Changing a nanobody against a DUF7417 domain-containing protein

The target is a DUF7417 domain-containing protein: MGAMKNIAIDLIAYEEAMLDARETLELFGTLVRTGMAWTLQGTYGRTADELIHAGYLTRDGDVTDWGTEMLEELSAA

The starting nanobody, numbered sequentially rather than by an antibody scheme, is: EVQLVESGGGLVQPGRSLTLSCAASGFISSRVAMGWYRQAPGKQRELVAAIDDGGTYYADSVKGRFTISRDNAKNSIYLQMNSLRPEDTALYYCAIGLRIDEGSGYSILIGYWGQGTQVTVSS

Predicted structure:
Amino acid sequence: MGAMKNIAIDLIAYEEAMLDARETLELFGTLVRTGMAWTLQGTYGRTADELIHAGYLTRDGDVTDWGTEMLEELSAA
Amino acid sequence: EVQLVESGGGLVQPGRSLTLSCAASGFISSRVAMGWYRQAPGKQRELVAAIDDGGTYYADSVKGRFTISRDNAKNSIYLQMNSLRPEDTALYYCAIGLRIDEGSGYSILIGYWGQGTQVTVSS
Repeated sequence: MGAMKNIAIDLIAYEEAMLDARETLELFGTLVRTGMAWTLQGTYGRTADELIHAGYLTRDGDVTDWGTEMLEELSAA
Repeated sequence: EVQLVESGGGLVQPGRSLTLSCAASGFISSRVAMGWYRQAPGKQRELVAAIDDGGTYYADSVKGRFTISRDNAKNSIYLQMNSLRPEDTALYYCAIGLRIDEGSGYSILIGYWGQGTQVTVSS
């Protein structure tokens, strides 16, 4: 199992609107960590920047404590 | 896990009104966002209206004609659609998630989608 194969599968699922909020944050965290957010088409970089600005991801691609809290509120819904 | 059930779609003549309803299972925190998206055939799904504890958002194409509201006691949101036009024809989806953008570009990190309710505006 390789990280690139998992990213490709998740990107396809993302493009088809198949990911939930947790899965999407995890994907973009990986894209930030690898730098791929800014080498793929420009919408990925913009979305990564928005998630960081909103406080859900760090610049290192980790989900923040705030992101975890809000994912929990969404799951408890 | 949350389930969303839309209702209120139908066939109406231009200029008429419809009210869409979306009921969520369980308690929904006012801090999470709820909203309505629509998708016409061959088009991308677009955000129409949203509501969270910071207020409401409307797409430019529906401002002044559509009103979103929320009843927290019933875990429900509503979309009042007035002055309907043929270009409002679409499958309307309820969605719940986390607000991403606080500027002029509102978006939602989607957690759950409804199944959709069809709105058709035609003579």

All structures and binding outcomes here are predicted, and none has been measured.

Q: What happens when the starting nanobody, our parent, receives G97R/R99Y in its CDR3 loop?

A: Predicted affinity is much lower. The parent's Gly97 only grazes target Leu74, while its Arg99 makes a backbone hydrogen bond to target Tyr56. The variant cannot be placed reliably on the target. Arginine may crowd the space beside the former glycine, but either change could be responsible.

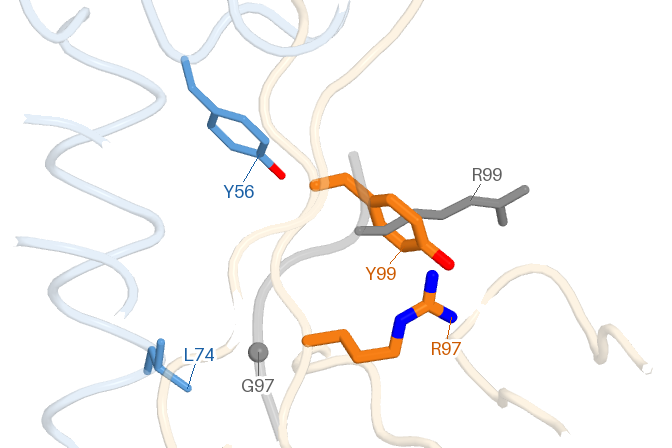
G97R/R99Y is laid onto the parent's pose near target Tyr56 and Leu74, with old side chains gray, new ones orange and target residues blue. The close-ups each come from a single predicted structure, whose polar contacts are dashed; some don't hold up in repeat predictions, and the text doesn't count them.

Q: How does L98R, also in CDR3, fare?

A: It is computed to be strongly unfavorable. The nanobody's Leu98 nestles against target Tyr56, Met70 and Leu74, and with arginine there, no convincing binding arrangement emerges. The likely cost is pushing a charged group into a largely nonpolar patch that suits leucine.

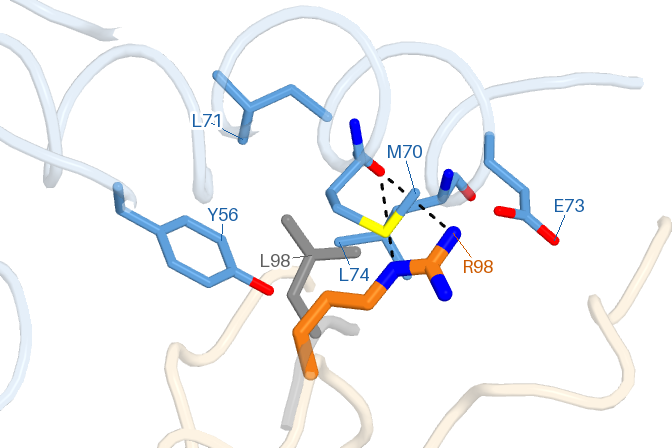
L98R is shown with target Tyr56, Met70, Leu71, Glu73 and Leu74.

Q: What if that arginine comes with a CDR1 change, as V32F/L98R?

A: The pair is predicted to be damaging, though less so than L98R alone. The parent's Val32 rests on Glu73 and Leu74 of a target helix, so both changes replace side chains that meet Leu74. The variant's position is too uncertain to show why the loss is smaller with phenylalanine present.

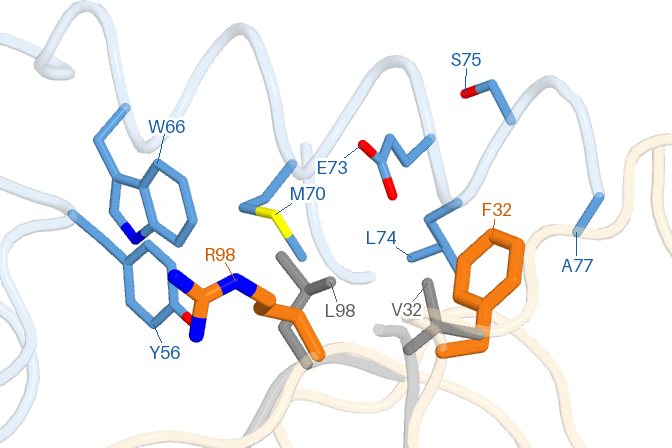
V32F/L98R is overlaid on the parent's pose beside target Tyr56, Met70, Glu73 and Leu74.

Q: What does S29K/L109W do across CDR1 and CDR3?

A: Predicted affinity falls sharply. In the parent, Ser29 hydrogen-bonds to target Glu73, and Leu109 fits against target Ala21, Thr24 and Leu25. Lysine could in principle pair with the glutamate, but no dependable complex is obtained. Losing serine's short-reach bond or adding tryptophan's bulk could each be the cause.

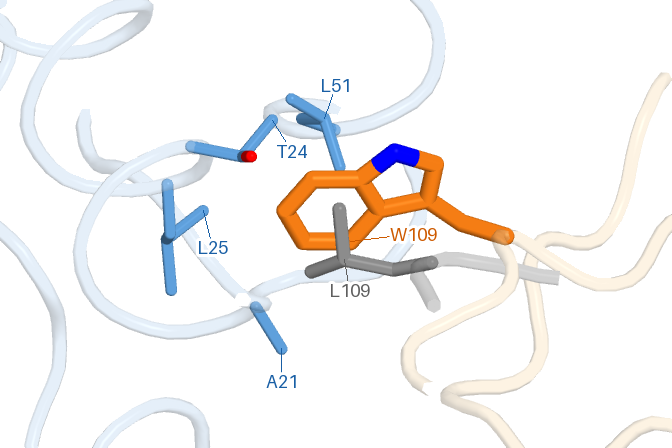
L109W appears beside target Ala21, Thr24, Leu25 and Leu51.

Q: How does the CDR3 pair L98R/I100L compare with the parent?

A: It is predicted to be very damaging. The parent's Ile100 lies against target Glu50 and Leu51, extending the contact made by its Leu98. The variant has no trustworthy placement. Since L98R alone causes a large loss, this says little about leucine at position 100.

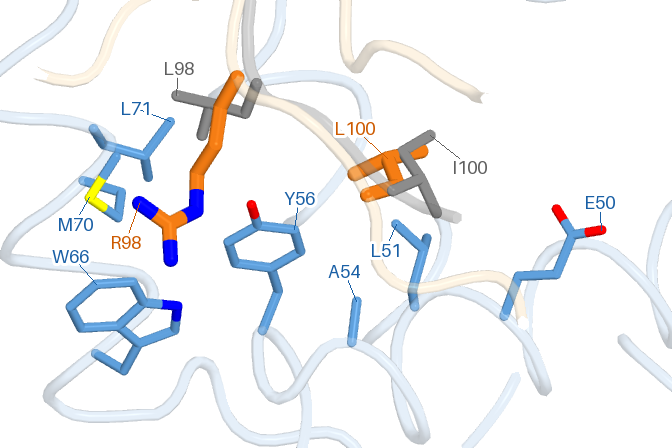
L98R/I100L is laid onto the parent's pose near target Glu50, Leu51, Tyr56 and Met70.

Q: What comes of S107R/G111S, further along CDR3?

A: It is predicted to be tolerated, without a clear gain, so the parent stays. The nanobody's Ser107 only brushes target Glu50, and its Gly111 skims target Asp20, Ala21 and Leu74. The new Arg107 forms a salt bridge with Glu50, and Ser111 hydrogen-bonds to the backbone of Ala21. Elsewhere, nanobody Leu98 gains contact with target Ala21, nanobody Ile100 shifts from target Glu50 to Tyr56, and nanobody Ile110 loses its backbone bond to Ala21. Gains and losses may simply cancel.

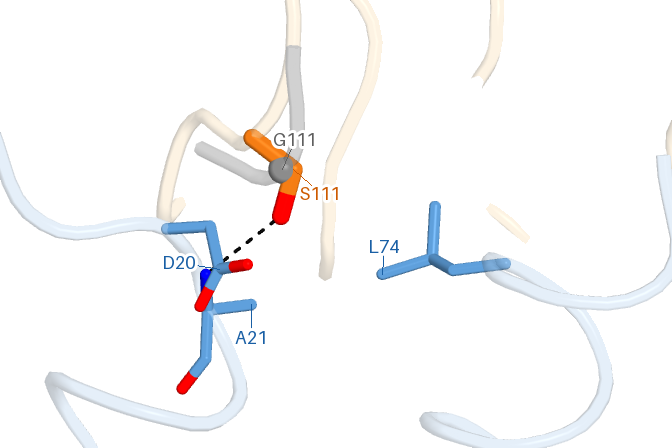
G111S is shown with target Asp20, Ala21 and Leu74.

Q: What is the effect of G97M alone in CDR3?

A: Predicted affinity is lower. Methionine might seem a natural partner for target Leu74, which the glycine hardly reaches, yet the variant's binding position is unresolved. Together with the earlier arginine variant, this suggests that the loop needs glycine's small size or backbone freedom here.

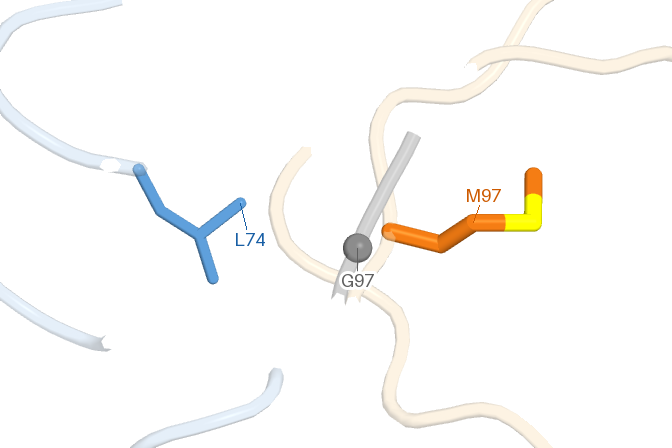
G97M is shown next to target Leu74.

Q: How do two CDR3 tyrosines, I96Y/G111Y, work out?

A: They are computed to be highly unfavorable. The parent's Ile96 presses on target Leu74, and its Gly111 sits at the edge of contact with that same residue. The variant yields no credible complex. There may be too little room for aromatic rings, although neither change is isolated.

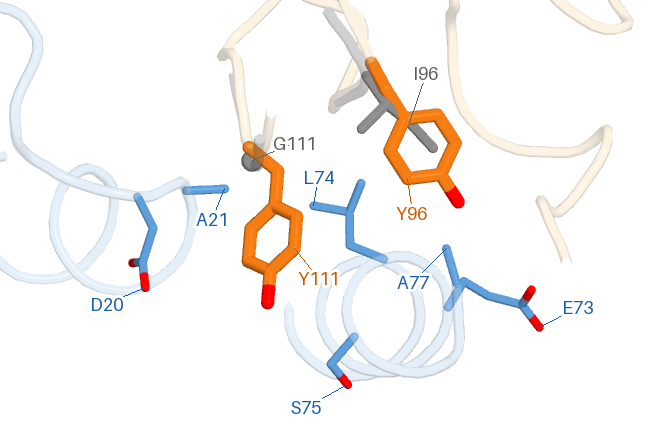
I96Y/G111Y appears among target Asp20, Ala21, Glu73 and Leu74.

Q: What happens if position 98 stays hydrophobic, with L98F?

A: The change is predicted to be damaging. Leucine's fit against target Tyr56, Met70 and Leu74 gives way to an uncertain arrangement. The loss is smaller than with arginine alone, which suggests that nonpolar character matters but that a broad, flat ring cannot stand in for leucine's branched shape.

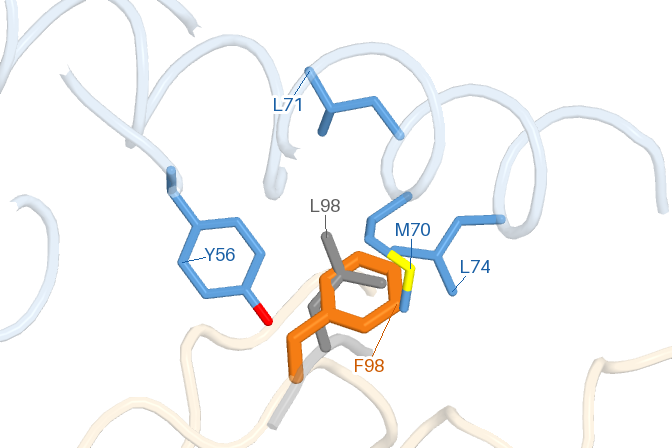
L98F is shown with target Tyr56, Met70, Leu71 and Leu74.

Q: And phenylalanine one position along, R99F?

A: Predicted affinity drops. The backbone hydrogen bond to target Tyr56 survives, as it needs no particular side chain, but the neighboring nanobody Ile100 loses its contact with target Glu50. That contact also disappears in the tolerated S107R/G111S variant, so the contacts do not fully explain the result.

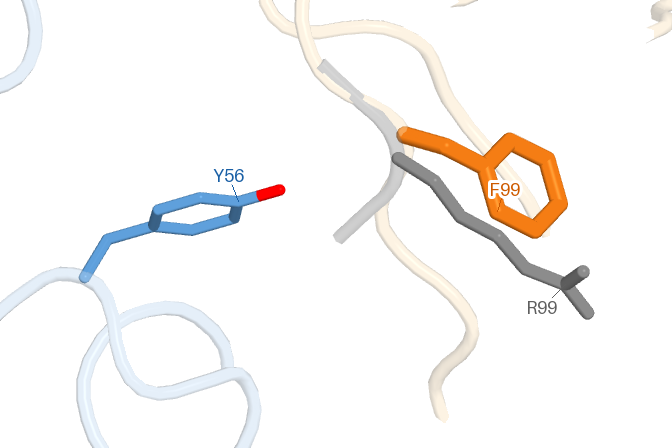
R99F is shown beside target Tyr56.

Q: How does CDR1 respond to S29Y?

A: This variant is computed to be unfavorable. The parent's serine hydrogen-bonds to target Glu73, whereas the tyrosine variant cannot be positioned with confidence. Tyrosine also has a hydroxyl group, but carries it much farther from the backbone, probably too far to make the same bond.

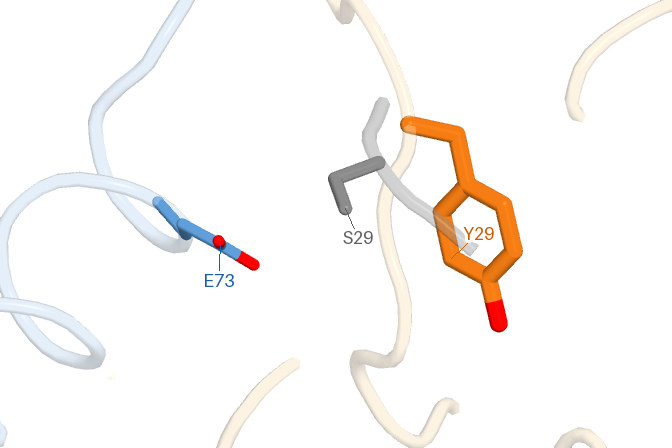
S29Y appears next to target Glu73.

Q: What does a negative charge in CDR3, S107D, do?

A: Predicted affinity is essentially unchanged, and the change is not kept. Serine's faint touch on target Glu50 is gone, and aspartate makes no lasting contact. Nanobody Ile100 again trades target Glu50 for Tyr56. Position 107 seems peripheral enough for an acid to stay clear of the like-charged glutamate.

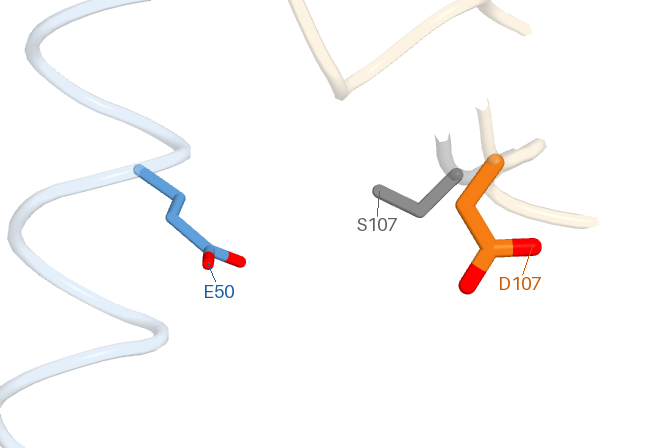
S107D is shown with target Glu50.

Q: What about a positive charge in the same loop, I100R?

A: It is predicted to be damaging. The parent's isoleucine leans on Glu50 and Leu51 of a target helix. A salt bridge from arginine to Glu50 sounds plausible, but no reliable structure supports one. Compact nonpolar packing is probably worth more here than an opposite charge.

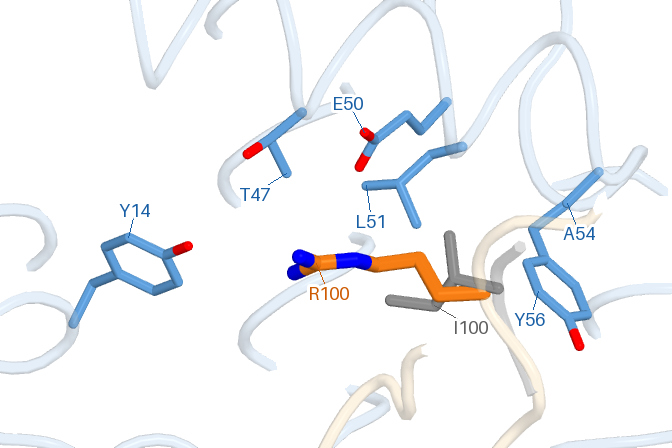
I100R is shown among target Glu50, Leu51, Ala54 and Tyr56.

Q: How does V32S/S107E, in CDR1 and CDR3, turn out?

A: Predicted affinity is lower. Serine replaces the valine that rests on target Glu73 and Leu74, and glutamate replaces a serine near target Glu50, leaving the binding geometry in doubt. Position 107 has already accepted an acid, so lost nonpolar contact at 32 is the likelier cause, though the pair cannot establish that.

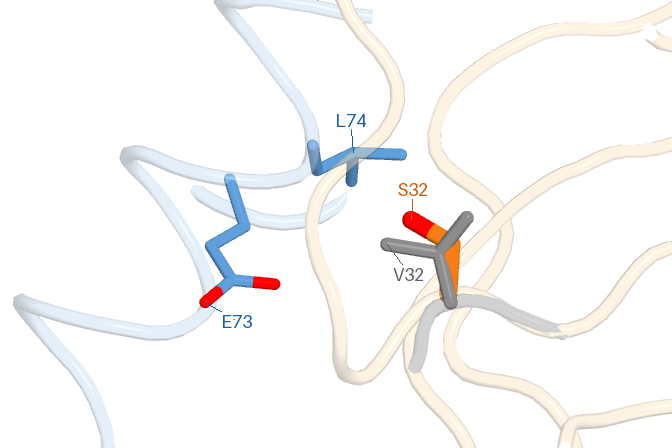
V32S is overlaid on the parent's pose beside target Glu73 and Leu74.

Q: What follows from I100R/G111W in CDR3?

A: The combination is computed to be severely unfavorable. It removes the isoleucine that meets target Glu50 and Leu51, and puts the largest side chain where glycine lies close to target Asp20, Ala21 and Leu74. No clear bound arrangement results. The loss exceeds that of I100R alone, so tryptophan appears to add a penalty, perhaps through crowding.

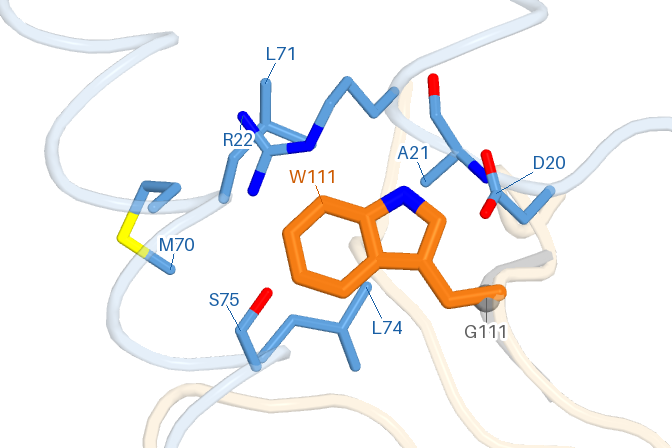
G111W is laid onto the parent's pose near target Asp20, Ala21, Leu71 and Leu74.

Q: What happens when R99Q removes a charge from CDR3?

A: It is predicted to be tolerated, ranking about level with the parent, which is retained. Glutamine keeps the backbone hydrogen bond to target Tyr56. Arginine's charge therefore looks dispensable, and the contrast with phenylalanine suggests a preference for a flexible, polar side chain.

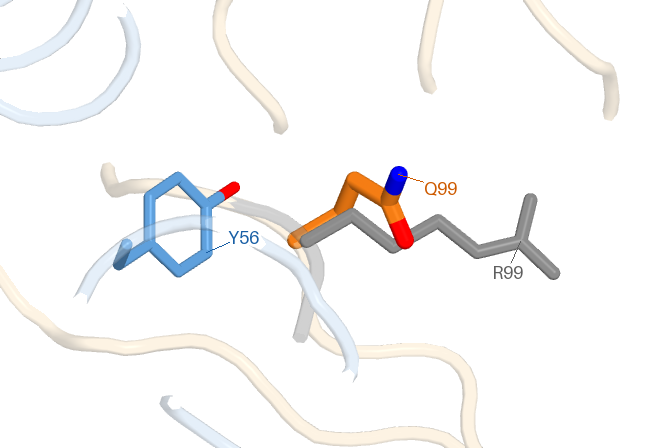
R99Q appears beside target Tyr56.

Q: How does the CDR3 pair D101R/I110V fare?

A: Predicted affinity is higher, and this variant becomes the parent. Nanobody Asp101 has no stable target contact, while the new arginine just reaches target His53. Nanobody Ile110 shares a backbone hydrogen bond with target Ala21, whereas valine only grazes target Asp20 and Ala21. These contacts do not account for the gain. Swapping a negative charge for a positive one may suit this acidic target, but neither change can be credited alone.

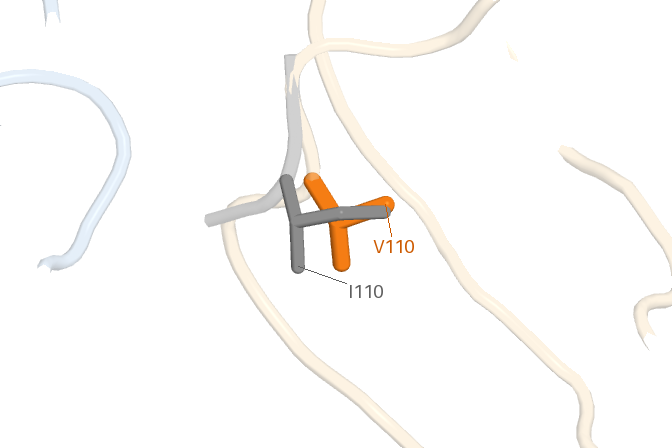
I110V is shown with no target residue near enough to draw.

Q: What does V32L in CDR1 do to this parent?

A: It is predicted to be advantageous and is carried forward. Valine touches target Glu73 and Leu74, while leucine packs against Leu74 alone. New hydrogen bonds appear elsewhere: between the backbones of nanobody Val2 and target Ala77, from nanobody Glu102 to target His53, and from nanobody Tyr112 to the backbone of target Leu74. The longer aliphatic side chain may let the whole nanobody settle into a better position.

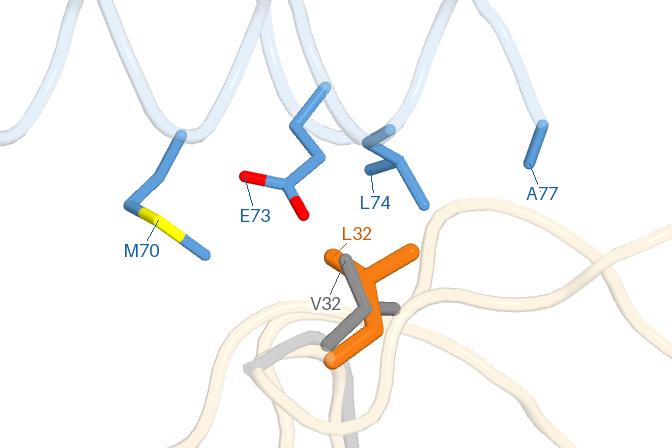
V32L is shown with target Met70, Glu73, Leu74 and Ala77.

The best design overall carries V32L/D101R/I110V: EVQLVESGGGLVQPGRSLTLSCAASGFISSRLAMGWYRQAPGKQRELVAAIDDGGTYYADSVKGRFTISRDNAKNSIYLQMNSLRPEDTALYYCAIGLRIREGSGYSILVGYWGQGTQVTVSS

Its predicted affinity is much higher than the starting nanobody's, and its interface is modelled with moderate confidence.

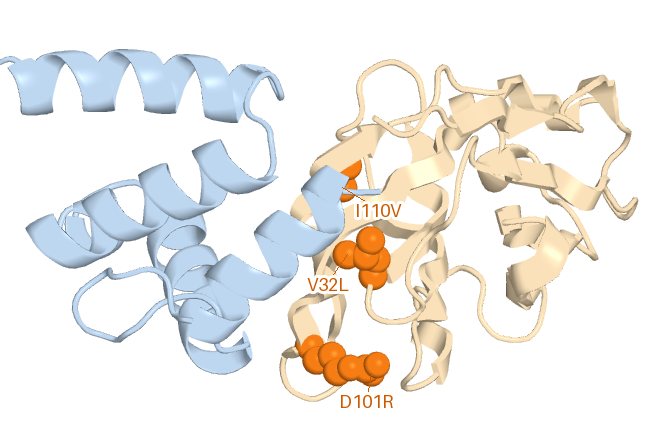
The final complex shows the target in pale blue and the nanobody in pale orange, with the side chains of V32L/D101R/I110V as orange spheres.

The predictions favor a binder that covers this target's nonpolar surfaces with medium-sized aliphatic side chains. That means leucine at 98 against target Tyr56, Met70, Leu71 and Leu74, leucine at 32 against target Leu74, and isoleucine at 100 against target Glu50 and Leu51. Leucine at 109 covers target Ala21, Thr24 and Leu25, though it is never varied alone.

Polar contacts surround this core. Small Ser29 on the nanobody bonds to target Glu73, and a flexible polar residue suits position 99, whose bond to target Tyr56 involves the backbone. Nanobody Arg31 forms salt bridges with target Glu69 and Glu73, and the nanobody's Val2, Glu102 and Tyr112 add hydrogen bonds, although no variant tests these four positions. Arginine at 101 and valine at 110 are favored as a pair, while position 107 can accept either charge.

The predictions argue against arginine at 98 or 100, aromatic rings at 29, 98 or 99, and long side chains in place of the glycine at 97. Paired changes also point away from bulky rings at 111, where glycine or serine appears to fit.